# A minibinder interface on a Flavobacteriaceae SRPBCC family protein

The binder covers a largely nonpolar surface on an SRPBCC family protein from Flavobacteriaceae. A helical stretch rich in methionine and isoleucine lies beside proline-containing loops, with several lysines among the hydrophobic side chains.

Target sequence: MTNITSTRTIPFSKEKIWEIIDDFENIHVWNPGVKSSYSTSTGKPTGKGAQRHCDLAPFGSFEERITIYEPHKKMGIDIYEGAKLPPIKNMKAQLDLEELGKNSTKVSFSFSYDTKGLMGKIMNPIMVKPKMIDGTENFLKGLEHYIKTGKKITKSELKKVI

The starting design is a 69-residue minibinder with three helices.

Starting sequence: MTEEEIAREAAVLMEELWDEILSDGGGDLEEKVKEAQKKVSKFFKDNGLTFSDDEIRGLLILMYVFVIN

Structure prediction before any mutation:
């Protein structure tokens, strides 16, 4: 099992940040790694059991389901299917919000997976894990950028953000 | 070569292939990726490892950092 956690202090309230994350089907409006997304829920579009489809940049897709739902605090997500994925499986994502002040929230994005086959084993330390770390960091940068600007972060803007 | 050395050289090869694909600018990206897949497959086979097209494609797609994020 490989575990990754990226953390960013975002200068907004946990309620404001949660409002964006909780618009579950519309992740494509702010997440630079997602080209398009839509709800695949049979019931409500958010909350425990809600589902979405994400088309990934440049190619590939995820099918995702909320498995842990604690408003303003924690959202756990299982990636239960996908296409054109790296040699990994059993992917899980989790967001944790920790209030630091009225307009300051520590946001942690955790991602876990198992390697798949010999390719996954040999390529994980060299390439797969480093690239996944980059992805989790860009997720948090895109989230903050969208709350600040109302716009999806661009490639050039990602290079400038620390 | 050891498995670690093969993995490191495969990563270098894939970086070089992406640099070529992105500098070219023209043509069908998916077809360019399929051509890169053949070169990566040959590299692994030359080192005694055979992987499926799906495995190699997934790895190449991951190497492509989202249009630079």
């Amino acid at each position: 099992m490989t575990n990754i956690t990226s953390t960013r202090t975002i200068p907004f309230s946990k309620e404001k940040i949660w409002e964006i994350i909780d618009d579950f089907e519309n992740i494509h409006v702010w997440n630079p790694g997602v080209k398009s997304s839509y709800s695949t829920s049979t019931g409500k579009p958010t909350g425990k059991g809600a589902q979405r489809h994400c088309d990934l940049a440049p190619f590939g897709s995820f099918e995702e389901r909320i498995t842990i739902y604690e408003p303003h605090k924690k959202m756990g997500i299982d990636i239960y299917e996908g296409a054109k994925l790296p040699p990994i499986k059993n992917m899980k994502a989790q967001l944790d919000l920790e209030e630091l002040g009225k307009n300051s929230t520590k946001v942690s994005f955790s991602f876990s997976y198992d390697t798949k086959g010999l390719m996954g084993k040999i390529m994980n330390p060299i390439m797969v894990k480093p690239k996944m770390i980059d992805g989790t960091e860009n997720f948090l940068k895109g989230l903050e950028h969208y709350i600040k600007t109302g716009k999806k972060i661009t490639k050039s803007e990602l290079k400038k953000v620390i | 070569m050891t498995e670690e050395e093969i993995a490191r050289e495969a990563a270098v090869l894939m970086e070089e292939l992406w640099d070529e694909i992105l500098s070219d600018g023209g043509g069908d990206l998916e077809e360019k990726v399929k051509e890169a897949q053949k070169k990566v497959s040959k590299f692994f086979k030359d080192n005694g490892l055979t992987f499926s097209d799906d495995e190699i494609r997934g790895l190449l797609i991951l190497m492509y950092v989202f249009v630079i994020n």

Every structure here is predicted, and every outcome is inferred from those structures rather than measured. Each round makes one change to the binder's parent sequence, the best design so far, and is judged against it.

## Helices 2 and 3

Round 1 makes the change I56K in helix 3, and the modelled interface deteriorates sharply. I56 only grazes target M119, and the lysine finds no stable partner. The binder shifts, with A10 and L59 both losing target M123, so a charge at this position probably disturbs the nonpolar packing nearby.

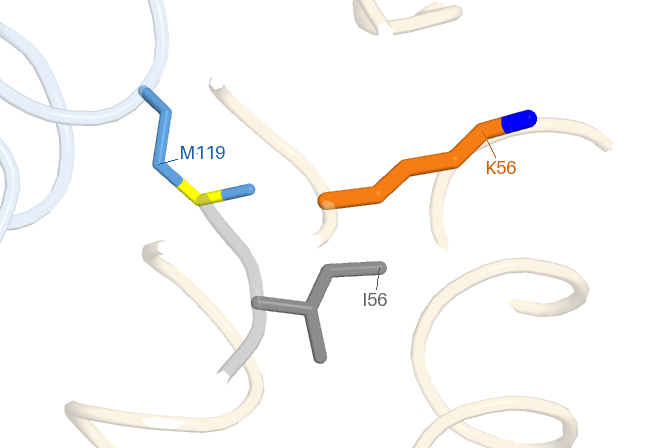
I56K is shown with target M119, with the old side chain in gray, the new one in orange and the target in blue. Only one of the repeated predictions is pictured each time, with dashes for its possible hydrogen bonds; the text follows the consensus of the predictions, so the two can differ.

With Y64H, farther along helix 3, round 2 leaves the modelled interface about the same. Histidine rests against target P58 as tyrosine does, suggesting that either ring serves, while contacts elsewhere are both gained and lost. The parent sequence stays.

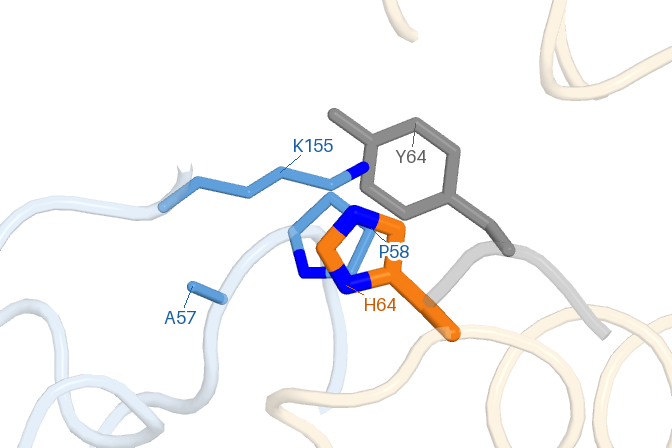
Y64H is shown with target A57, P58 and K155.

In round 3, E30D in helix 2 makes the modelled interface deteriorate. Glutamate forms a salt bridge with target K84, whereas aspartate merely brushes target F59. The charge is the same, so the shorter reach is the likely cause.

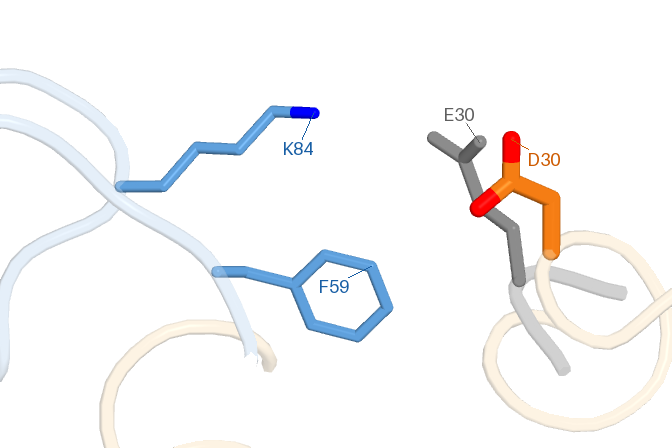
E30D is shown with target F59 and K84.

## Contacts with target L118, M119 and M123

Round 4 introduces A10P in helix 1, and the modelled interface deteriorates severely. Alanine sits against target M123, but with proline the binder cannot be placed reliably. Proline lacks the backbone NH needed for helical hydrogen bonding and probably distorts the helix.

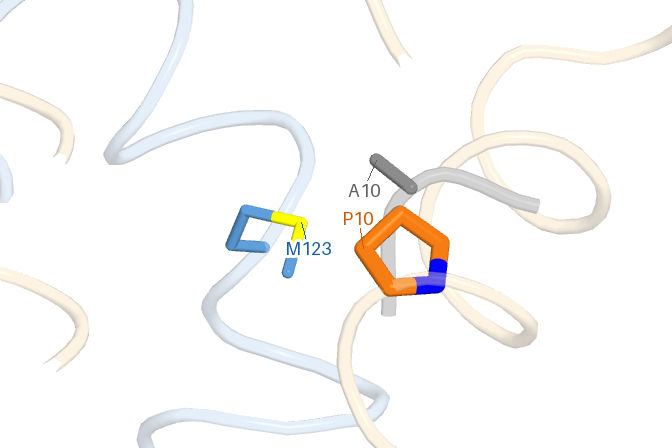
A10P is shown with target M123.

A large deterioration of the modelled interface follows F51K, a loop change, in round 5. Phenylalanine covers target L118 and M119, whereas the lysine variant has no dependable predicted placement. A flexible, charged side chain appears to be a poor substitute for a ring on this hydrophobic patch.

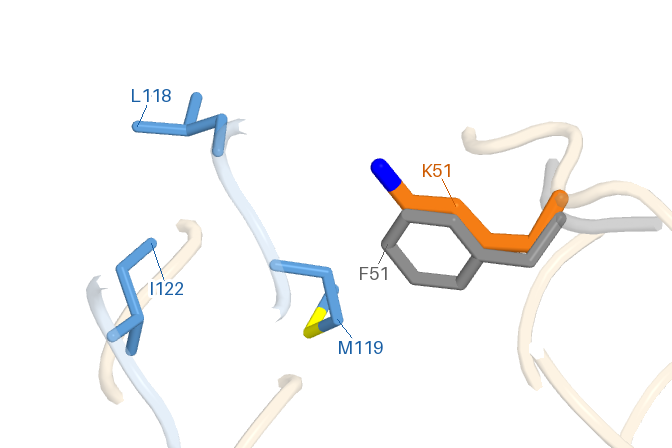
F51K is shown with target L118, M119 and I122.

## The C-terminal part of helix 3

Round 6 tries Y64G, and the modelled interface improves. Glycine keeps little of tyrosine's contact with target P58, but binder W18 now meets that proline, while binder A7 and A11 gain target M123 and M127, respectively. Removing the ring may let the helices settle differently. However, the W18 and A11 contacts also appear with the neutral Y64H, so they cannot fully explain the gain. Y64G is carried forward.

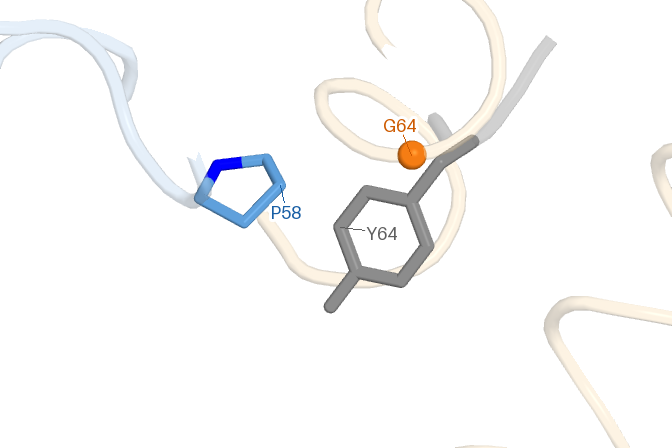
Y64G is shown with target P58.

The modelled interface deteriorates with L62I in round 7. Leucine nestles among target P86, M127 and V128. Isoleucine loses P86 while reaching target L85, I88 and M132, so touching more residues is no guarantee of a better fit. Its branch next to the backbone may suit this helical site less well.

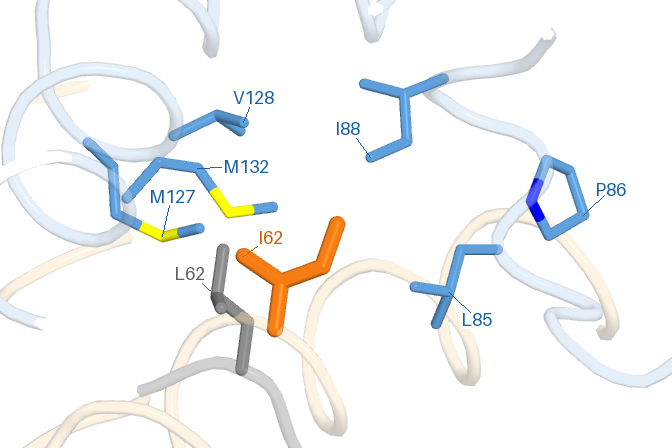
L62I is shown with target L85, P86, I88, M127, V128 and M132.

In round 8, M63A improves the modelled interface. Methionine lies against target M127 and K131, while alanine keeps the M127 contact and forms a hydrogen bond to K131 through its backbone. Binder A7, I56 and I61 also gain packing, which suggests that the smaller side chain permits a closer approach. M63A joins Y64G in the parent sequence.

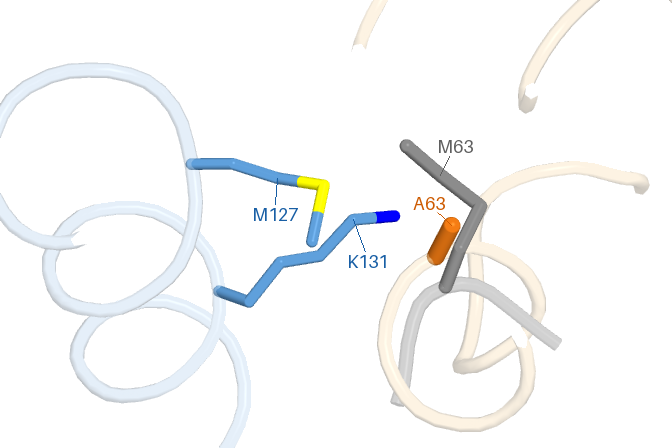
M63A is shown with target M127 and K131.

## Helix 1 and the loop before helix 3

Round 9 tests W18F in helix 1, and the modelled interface deteriorates markedly. Both rings contact target P58. Elsewhere, binder A7 loses target I122 and binder I56 loses target M119, although binder E15 gains a salt bridge to target K131. Tryptophan's larger ring may help seat the helix, but these contacts do not explain the size of the effect.

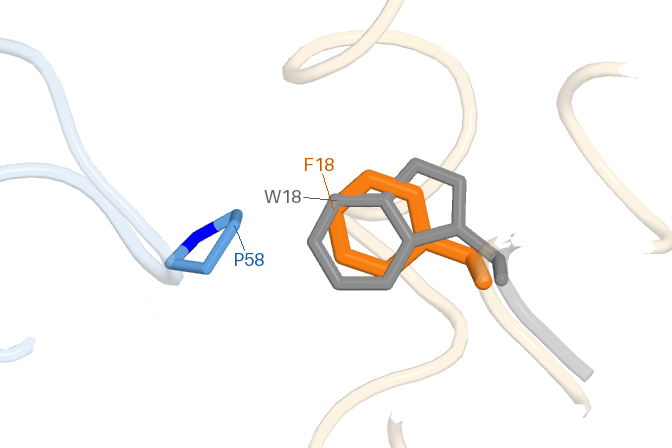
W18F is shown with target P58.

With A7I in round 10, the modelled interface deteriorates steeply. Alanine fits against target I122 and I126, whereas isoleucine meets target I122 and M123, and binder E3, I56 and I61 all lose contacts. The added bulk probably wedges helix 1 out of position, even though it is hydrophobic.

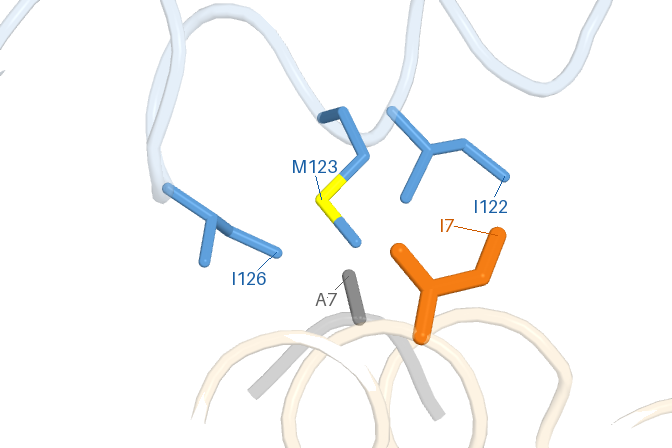
A7I is shown with target I122, M123 and I126.

The loop change L49R in round 11 causes a large deterioration of the modelled interface. Leucine lightly touches target L118 and I122. Arginine makes fuller contact with L118, but binder A7 loses target I122. Placing a charge beside this nonpolar patch may cost more than the added contact returns.

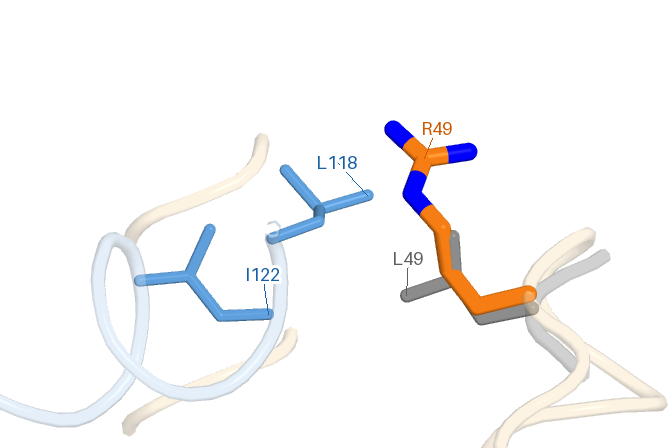
L49R is shown with target L118 and I122.

## Helix 3 and the binder's tail

Round 12 makes the change L62F, and the modelled interface is essentially unchanged. Phenylalanine retains target P86, V128, K131 and M132, giving up M127. Together with L62I, this suggests that the site accepts extra volume more readily than branching near the backbone. The parent sequence keeps leucine.

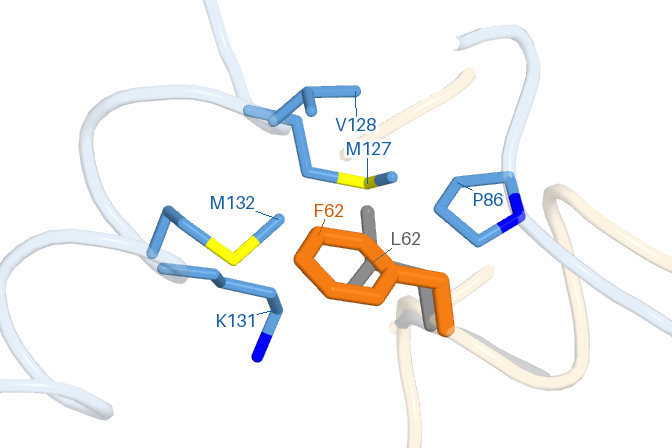
L62F is shown with target P86, M127, V128, K131 and M132.

After G58S in helix 3, the modelled interface deteriorates in round 13. Glycine skims target K84, L85 and P86, and serine adds a hydrogen bond to the backbone of L85. That bond may not repay the cost of fitting a polar side chain into a narrow gap.

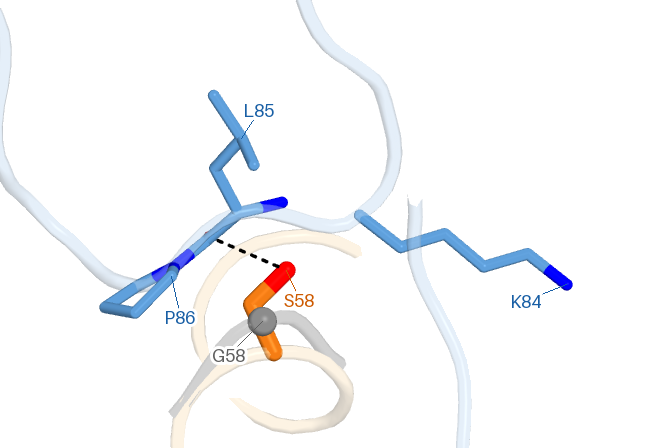
G58S is shown with target K84, L85 and P86.

Round 14 places N69H at the binder's C-terminus, and the modelled interface holds steady. Asparagine has only a glancing contact with target K155, as histidine does with target K155 and K159. The position seems to contribute little, and the change is not kept.

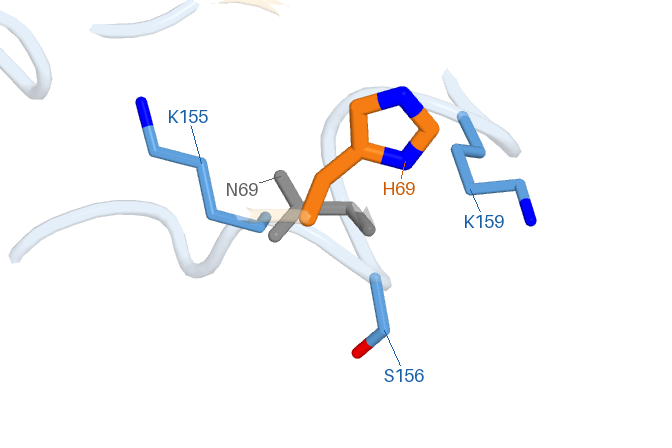
N69H is shown with target K155, S156 and K159.

The modelled interface deteriorates when round 15 introduces I56F. Both side chains lie against target M119, and binder F66 gains target K131, so the contacts offer no clear reason. Since lysine also fares worse here, the position may favor a medium-sized aliphatic residue.

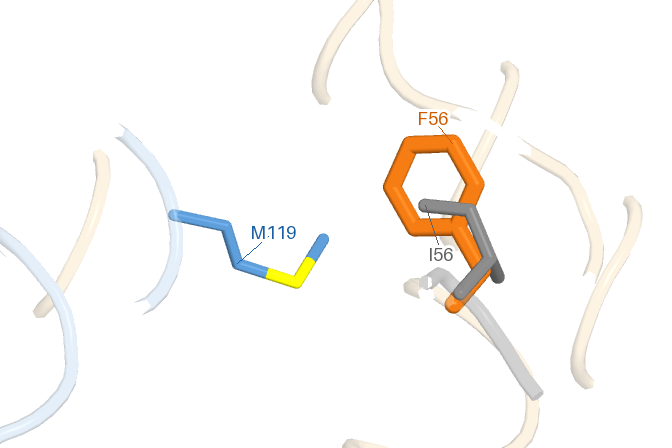
I56F is shown with target M119.

## The N-terminal part of helix 1

R8E in round 16 has little effect on the modelled interface. Either residue leans on target I126, probably through the nonpolar part of its side chain, which would explain why reversing the charge is tolerated. The parent sequence retains arginine.

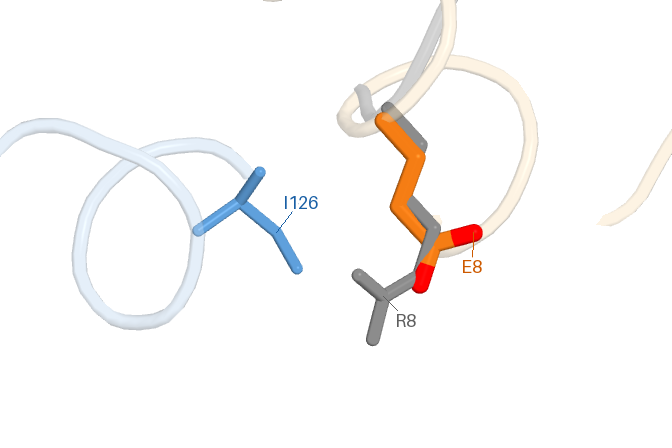
R8E is shown with target I126.

In round 17, E3Q leaves the modelled interface much as it is. Glutamine contacts target I122 just as the similarly shaped glutamate does, so the charge appears dispensable. The change is not carried forward.

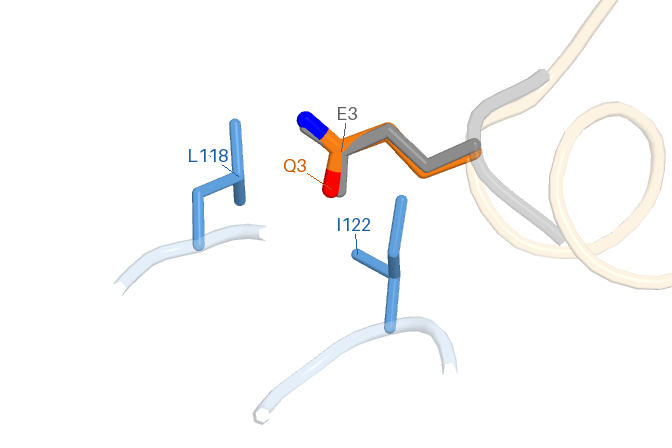
E3Q is shown with target L118 and I122.

## The whole interface

The best design combines M63A and Y64G. Its modelled interface improves greatly on that of the starting design and is predicted with confidence.

Final sequence: MTEEEIAREAAVLMEELWDEILSDGGGDLEEKVKEAQKKVSKFFKDNGLTFSDDEIRGLLILAGVFVIN

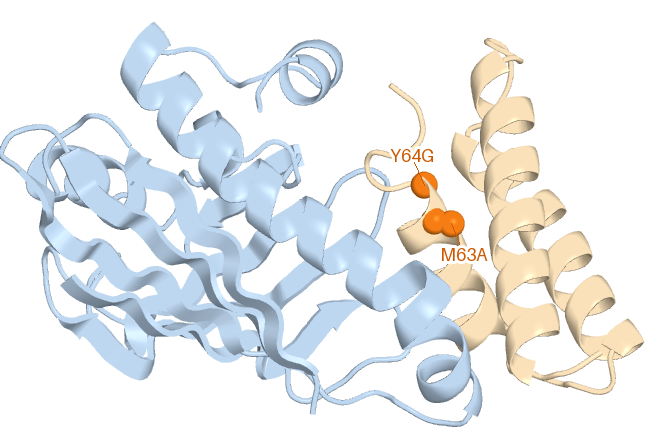
The final complex is shown with the target in pale blue, the binder in pale orange and the changes M63A and Y64G as orange spheres.

The predictions favor a close-fitting nonpolar face against the target's helical stretch from L118 to M132. On the binder, this means small residues at A7 and A10, hydrophobic ones at L49 and F51, and an aliphatic side chain at I56. Binder M14 and L59 also pack against the target's methionines, although neither is varied. At binder position 62, between target P86 and V128, leucine or phenylalanine is preferred to isoleucine.

Toward the target's loops, the predictions favor binder W18 against target P58, the full length of glutamate at binder position 30, and glycine at binder position 58. The gains come from removing bulk at the end of helix 3, where binder A63 and G64 accompany hydrogen bonds from the binder's backbone to target K131. Binder positions 3, 8 and 69 tolerate the polar replacements tried.

The predictions disfavor positive charges at binder positions 49, 51 and 56, proline at position 10, and larger side chains at positions 7, 56 and 58, even when these bring a new contact or hydrogen bond.